User: The target is the DNA-binding protein H-NS from Roseobacteraceae.

Target sequence: MAKVDLKSLSLAELKSLKLRVEKAIDRHDKKQKTQALAAIKAKAKELGFSLDELTGKATSEPKAAAKKPAKAAYRHPDDASKTWAGRGARPLWLKDALASGKTLEDFKV

Starting minibinder: SLDEELDEAIEILPEAIELTRRTGGPEAHREAIDFAMLWVRITRQDERRRGRPTPAGAEARAMLALLLQ

Computed backbone of the complex, before any changes:
Amino acid sequence: MAKVDLKSLSLAELKSLKLRVEKAIDRHDKKQKTQALAAIKAKAKELGFSLDELTGKATSEPKAAAKKPAKAAYRHPDDASKTWAGRGARPLWLKDALASGKTLEDFKV
Amino acid sequence: SLDEELDEAIEILPEAIELTRRTGGPEAHREAIDFAMLWVRITRQDERRRGRPTPAGAEARAMLALLLQ
């Protein structure tokens, strides 16, 4: 942790300090928001709801349904229950298929 | 910890504002306003964490209002 000595700072040094403080505040604000969101989600789940259910009517979610299972972008030819929405971490079945020489287009729904 | 960093920032910002004001001139005044705005932001975060207003938050808002007159 950098220690701040204010007694002899020039205006230029004070400007640099301002930027460091601003970045620390921004980091803390982001962490608080992430923690608050996690707590809200946990409470909703305890009550039997997802956050999307409670906020979906007023939501500005760009594509909340993008991850819903009914809209898989890719599907395994041998097992229709093995799907992937086209984003996020690739499942092992897909990684194996790509390694064997297949392409994502081969699995497109 | 981040809470300790926040407490340290709350402690140093009044002194930084005073030092910046003592430099004098319009640029220093603008920088003092910027510091006061940061002070309001950080005390607001602290008030959210505590769930209540704090004396430091009241001081920060009063200082910003004074500088913006």

All structures and binding changes here are computed predictions, not experimental observations.

How would you characterise the impact of the binder substitutions Glu15Phe+Leu19Phe on the bound state?

Advisor: It is predicted to be destabilised, so the starting design remains the running best. Both original residues, in the binder's first helix, rest against target Leu6. Two rings may crowd that loop residue, but the variant cannot be placed reliably, and neither substitution can be blamed alone.

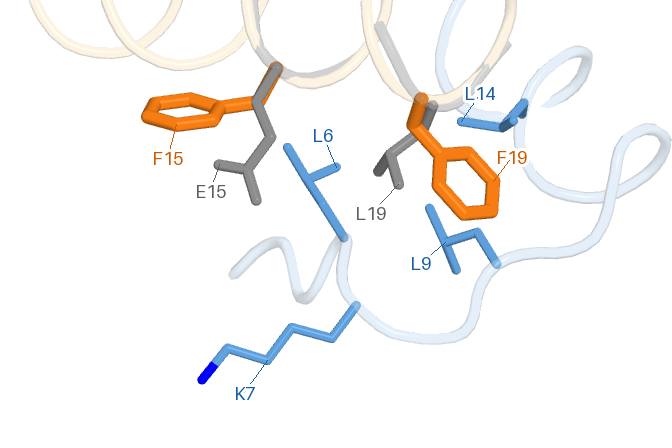
Glu15Phe+Leu19Phe is laid onto the earlier pose near target Leu6, Lys7, Leu9 and Leu14, with old side chains gray, new ones orange and target residues blue. Here and below, any dashes link polar atoms that lie close in one sampled model; only those that persist from model to model count as bonds in the text.

User: Were the binder to carry Leu38Trp, how would it fare?

Advisor: Likely worse than the running best. Leu38, in the second helix, nestles among target Lys18, Val21, Glu22 and Ile25. Tryptophan may be too large there, though its placement is uncertain.

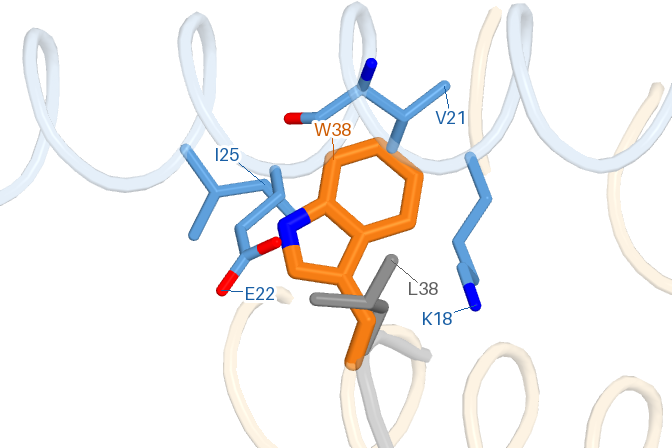
Leu38Trp is overlaid on the earlier pose beside target Lys18, Val21, Glu22 and Ile25.

User: Rank Ile12Val against the running best: which binds more strongly?

Advisor: Neither; they are predicted to be about equivalent, and Ile12 stays. This first-helix residue only grazes target Leu6 and Val21, and valine grazes target Leu17 and Val21, so the lost methyl group probably matters little.

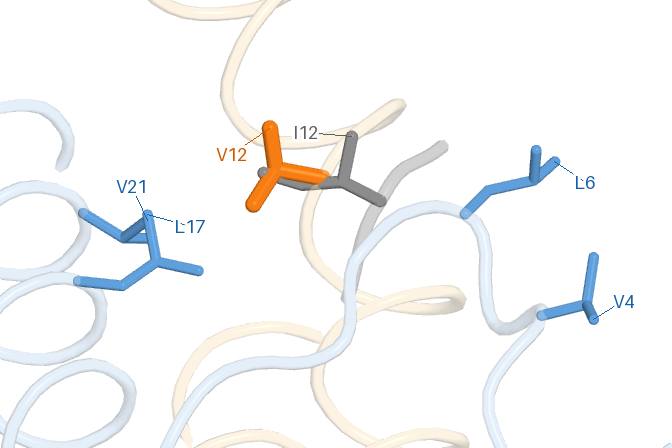
Ile12Val is shown with target Val4, Leu6, Leu17 and Val21.

User: Consider Glu31Arg. Does it raise, lower or preserve binding?

Advisor: It lowers predicted binding. Glu31, in the second helix, lies against target Leu11 and Lys15 and forms a salt bridge with Lys18. The variant has no dependable structure, but those lysines plausibly repel arginine.

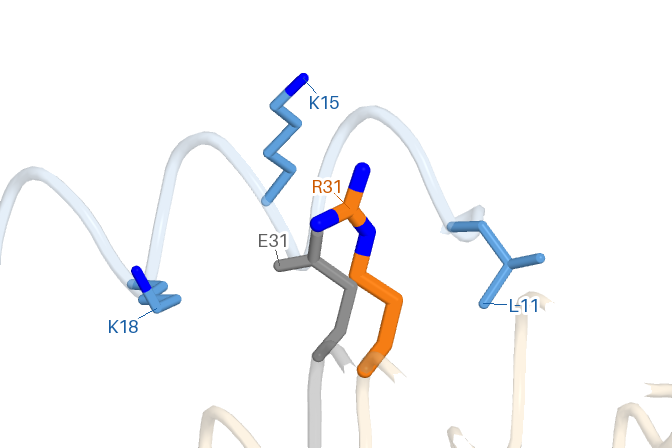
Glu31Arg is shown with target Leu11, Lys15 and Lys18.

User: Would Glu15Tyr be a step backward?

Advisor: Yes, modelled binding worsens. Glu15 leans on target Leu6, and where tyrosine would sit is unclear. This trial suggests that a ring at binder position 15 is unwelcome even with Leu19 intact.

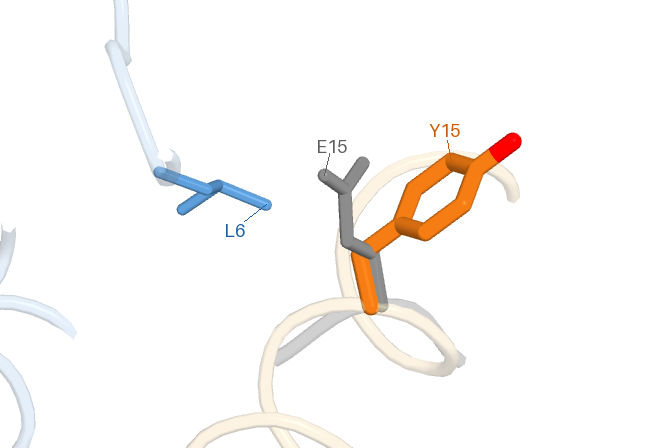
Glu15Tyr is overlaid on the earlier pose beside target Leu6.

User: Is Phe35Leu an improvement or a regression?

Advisor: A predicted regression. Phe35, in the second helix, presses against target Leu14 and Lys18. The variant's contacts are uncertain, but leucine may fill that space less completely than the broad ring.

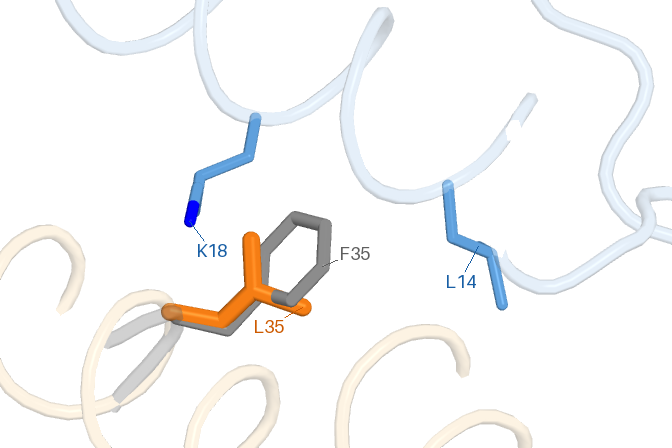
Phe35Leu is overlaid on the earlier pose beside target Leu14 and Lys18.

User: How does Glu15Asp+Glu31Lys affect the bound state?

Advisor: It is predicted to be destabilised. Glu15 meets target Leu6 and Glu31 pairs with target Lys18, while the variant has no trustworthy arrangement. Lysine may be repelled, as suggested for arginine, but the shorter aspartate could also contribute.

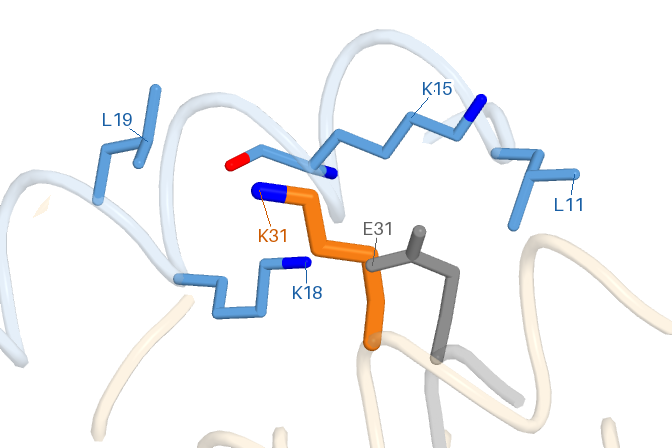
Glu31Lys is overlaid on the earlier pose beside target Leu11, Lys15, Lys18 and Leu19.

User: How would a binder carrying Arg41Ala fare?

Advisor: Likely worse. Arg41, in the second helix, lies along target Ile25 and forms a salt bridge with Asp26. The new geometry is unsettled, but alanine has neither arginine's reach nor its charge.

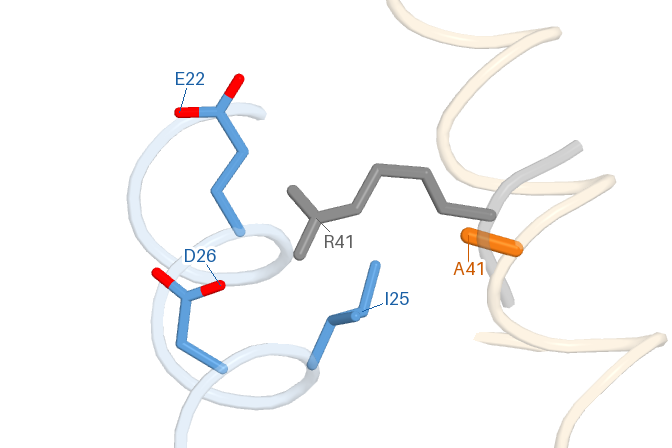
Arg41Ala is shown with target Glu22, Ile25 and Asp26.

User: Which binds more strongly, Arg41Tyr or the running best?

Advisor: The running best, by prediction. Tyrosine cannot be positioned with confidence, and it lacks the charge to pair with target Asp26. With small and large neutral replacements both losing, the positive charge probably matters.

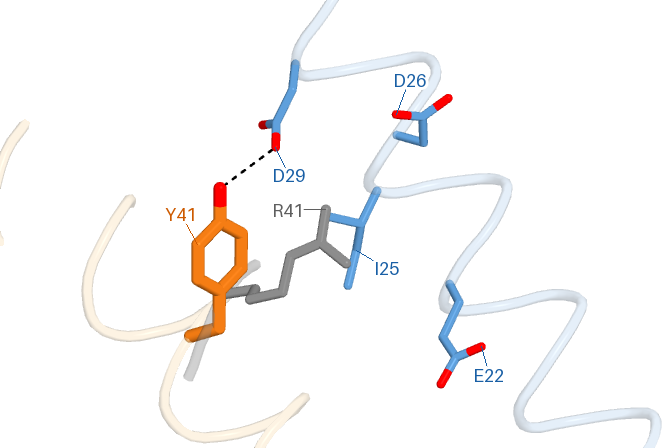
Arg41Tyr is shown with target Glu22, Ile25, Asp26 and Asp29.

User: Does Thr20Tyr raise, lower or preserve binding?

Advisor: It lowers computed binding. Thr20, in the first helix, just brushes target Leu11 and Leu14. No reliable structure explains the loss, though a light contact need not mean room for a ring.

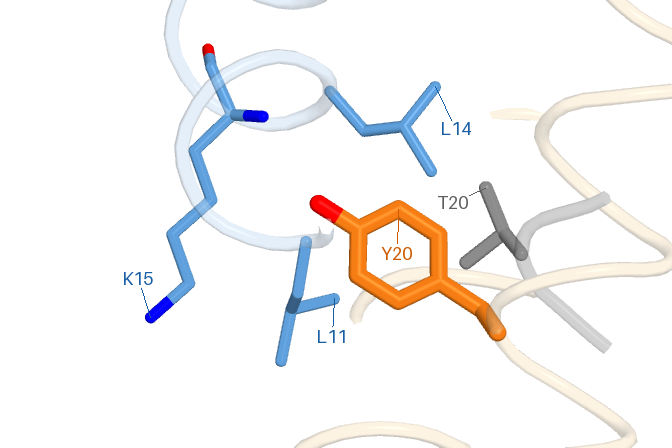
Thr20Tyr is shown with target Leu11, Leu14 and Lys15.

User: Would Glu31Leu be a step backward?

Advisor: No, it is a predicted step forward and becomes the running best. Leucine gives up glutamate's contact with target Leu11 and salt bridge to Lys18, settling against target Leu14, Lys15 and Lys18. A leucine and two lysine hydrocarbon stems apparently suit a nonpolar partner. Elsewhere, binder Glu8 reaches target Met1 and binder Phe35 reaches target Leu17, while binder Asp34 loses its bridge to target Lys18.

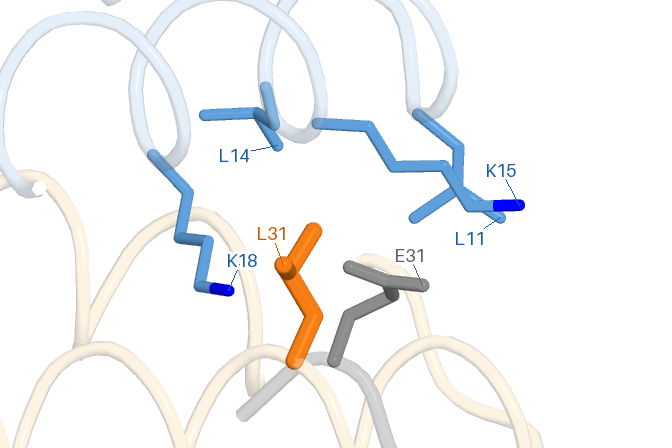
Glu31Leu is shown with target Leu11, Leu14, Lys15 and Lys18.

User: What is the impact of Leu31Gln on the bound state?

Advisor: It is predicted to be destabilised, so Leu31 stays. Glutamine's placement is uncertain, but it is polar and roughly leucine's size, supporting the idea that target Leu14, Lys15 and Lys18 reward hydrophobic contact here.

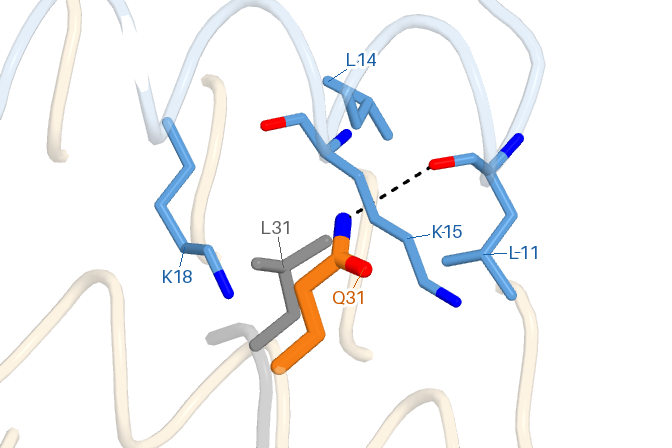
Leu31Gln is shown with target Leu11, Leu14, Lys15 and Lys18.

User: Were the binder to carry Thr20Ile, how would it fare?

Advisor: Likely worse. Isoleucine sits against target Leu14, which threonine only skims. Binder Leu31 gains target Leu11 and binder Asp34 regains its salt bridge, but binder Glu15 and Leu19 lose target Leu6 and Leu14, respectively. Given the tyrosine result, extra bulk here may disturb neighbouring contacts.

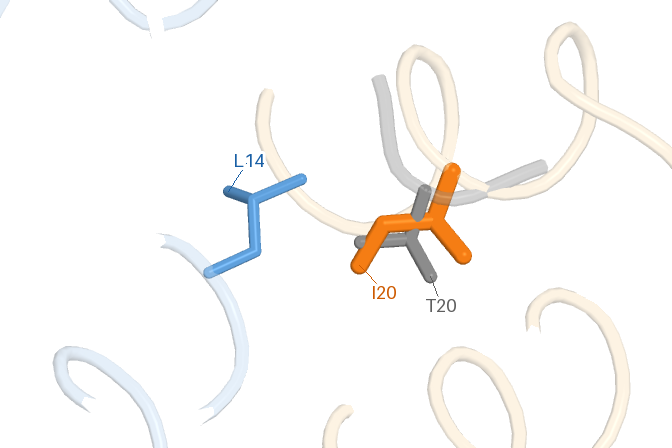
Thr20Ile is shown with target Leu14.

User: Rank Thr23His+Gln45Leu against the running best.

Advisor: The variant is predicted to bind more strongly, and both substitutions carry forward. In the first helix, Thr23 hardly reaches target Leu14, whereas histidine hydrogen-bonds to the backbone of target Leu9 and contacts Ser10 and Leu11. In the second, Leu45 replaces glutamine's hydrogen bonds to target His28 and Asp29 with packing against both, and has a backbone hydrogen bond to target Gln32. The loop contact, the nonpolar packing or both could help; this trial cannot separate them.

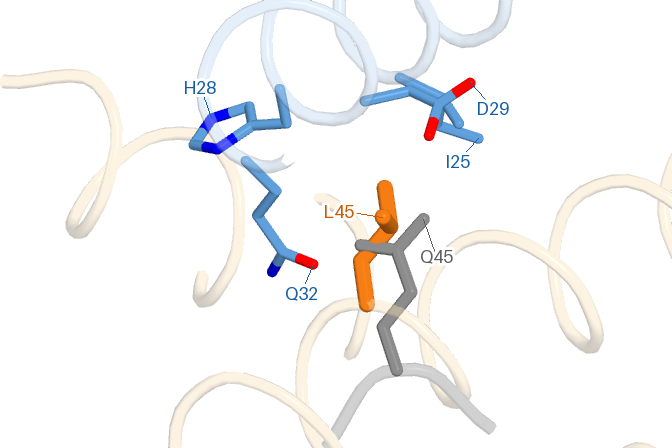
Gln45Leu is shown with target Ile25, His28, Asp29 and Gln32.

User: Consider Ala16Tyr. Does it raise, lower or preserve binding?

Advisor: It roughly preserves predicted binding, and Ala16 stays. This first-helix alanine lightly touches target Leu6, Leu14 and Leu17. Tyrosine makes fuller contact with target Leu17, and binder Arg41 gains a salt bridge to target Asp29, yet these additions bring no clear benefit.

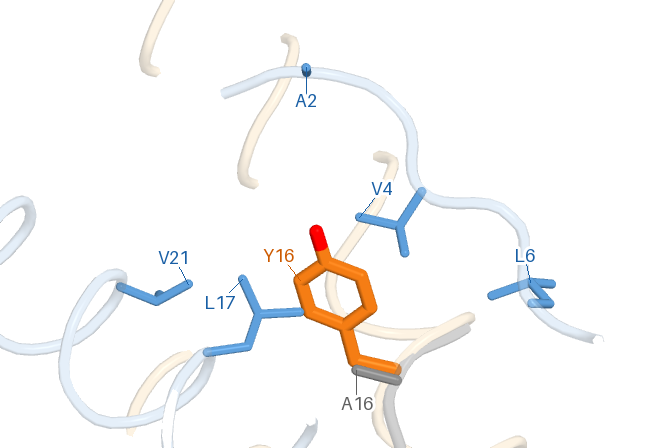
Ala16Tyr is shown with target Ala2, Val4, Leu6, Leu17 and Val21.

User: Would Ile42Ala be a step backward?

Advisor: No, it is a large predicted step forward and becomes the running best. Both residues contact target Ile25 from the second helix. Binder Arg41 takes over a salt bridge to target Asp29 from binder Arg48, and binder Leu2 loses target His28. These contacts don't explain so large a gain; perhaps alanine relieves crowding and lets the helices fit together better.

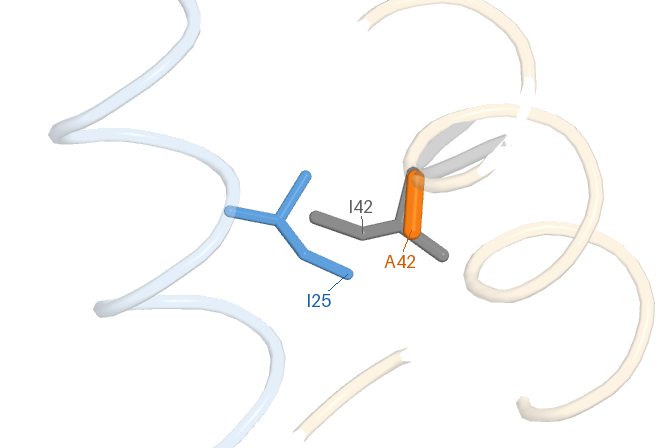
Ile42Ala is shown with target Ile25.

User: Is Leu38Val+Ala42Phe an improvement or a regression?

Advisor: A large predicted regression. Leu38 contacts target Glu22 and Ile25, whereas valine meets Lys18 and Glu22; Phe42 still touches target Ile25. Binder Leu6 gains target Ala24 and Ile25, but binder Asp34 loses its bridge to target Lys18, and binder Leu45 loses its contact with target His28 and hydrogen bond to Gln32. Renewed crowding at position 42 would fit, though valine may share the blame.

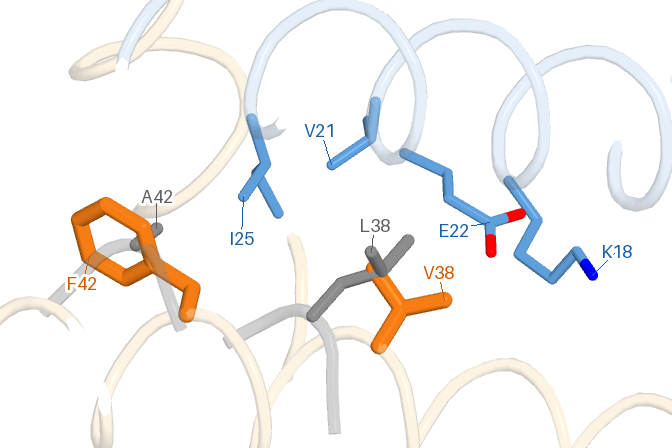
Leu38Val+Ala42Phe is shown with target Lys18, Val21, Glu22 and Ile25.

User: How would you characterise the impact of Asp34Glu?

Advisor: The modelled bound state is essentially unaltered, so Asp34 stays. Either acid lies against target Lys18 from the second helix and forms a salt bridge, the flexible lysine presumably accommodating the extra length.

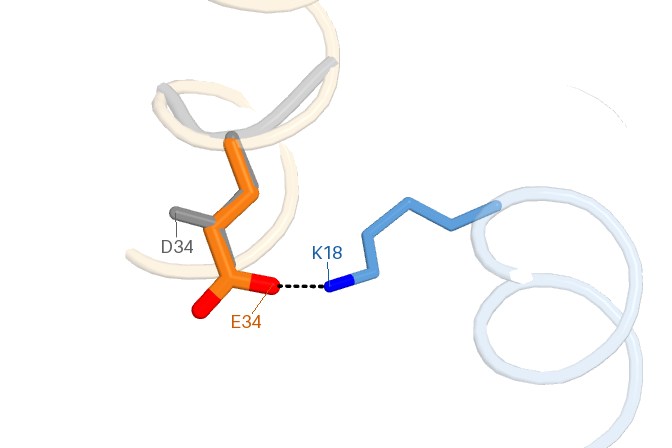
Asp34Glu is shown with target Lys18.

User: How would the binder fare with Leu6Lys?

Advisor: Likely worse, so its first helix keeps Leu6. Both side chains rest on target His28, while binder Leu38 gains target Val21 and binder Arg48 regains its bridge to target Asp29. The contacts don't account for the loss, although nearby target Arg27 and Lys31 might disfavour another positive charge.

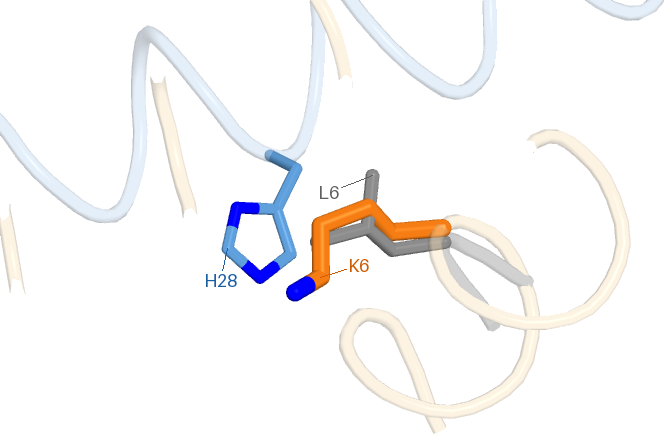
Leu6Lys is shown with target His28.

User: Which design ranks highest overall?

Advisor: The one carrying Thr23His+Glu31Leu+Ile42Ala+Gln45Leu. It is predicted to bind far better than the start, with a confidently modelled interface.

Its sequence: SLDEELDEAIEILPEAIELTRRHGGPEAHRLAIDFAMLWVRATRLDERRRGRPTPAGAEARAMLALLLQ

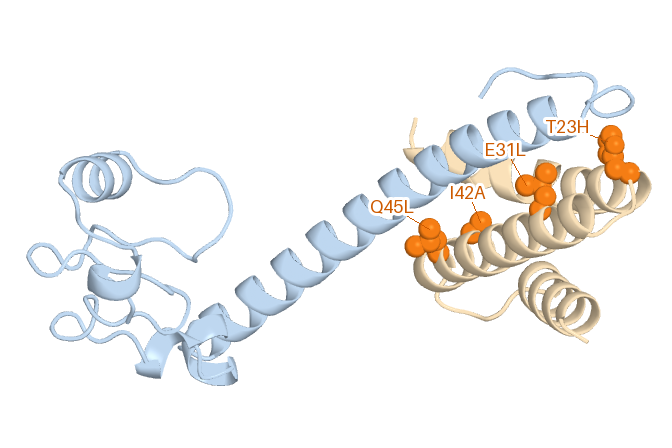
The whole complex shows the target in pale blue and the binder in pale orange, with His23, Leu31, Ala42 and Leu45 as orange spheres.

User: What does this target want from a binder?

Advisor: The predictions favour a well-fitted nonpolar strip along the target helix. Binder Leu31 and Phe35 cover target Leu14 and Lys18, while binder Leu38 and a small residue at 42, here alanine, meet target Ile25. Binder Leu6 rests on target His28, and binder Leu19 on target Leu6. His23 and Leu45, supported only as a pair, extend the binder's hold from the target's Leu9 loop to Gln32.

Charges complement that strip: arginine at binder position 41 for target Asp26 and Asp29, and either acid at 34 for target Lys18. Binder Asp3, Glu5 and Glu27 form modelled salt bridges to target Lys31, Arg27 and Lys15, respectively, but no trial tests them.

On the binder, the predictions disfavour extra bulk at 20 and 42, tryptophan at 38, tyrosine at 15, leucine at 35, lysine at 6, neutral replacements at 41, and polar or positive residues at 31. They favour side chains that suit the available space over simply adding contacts.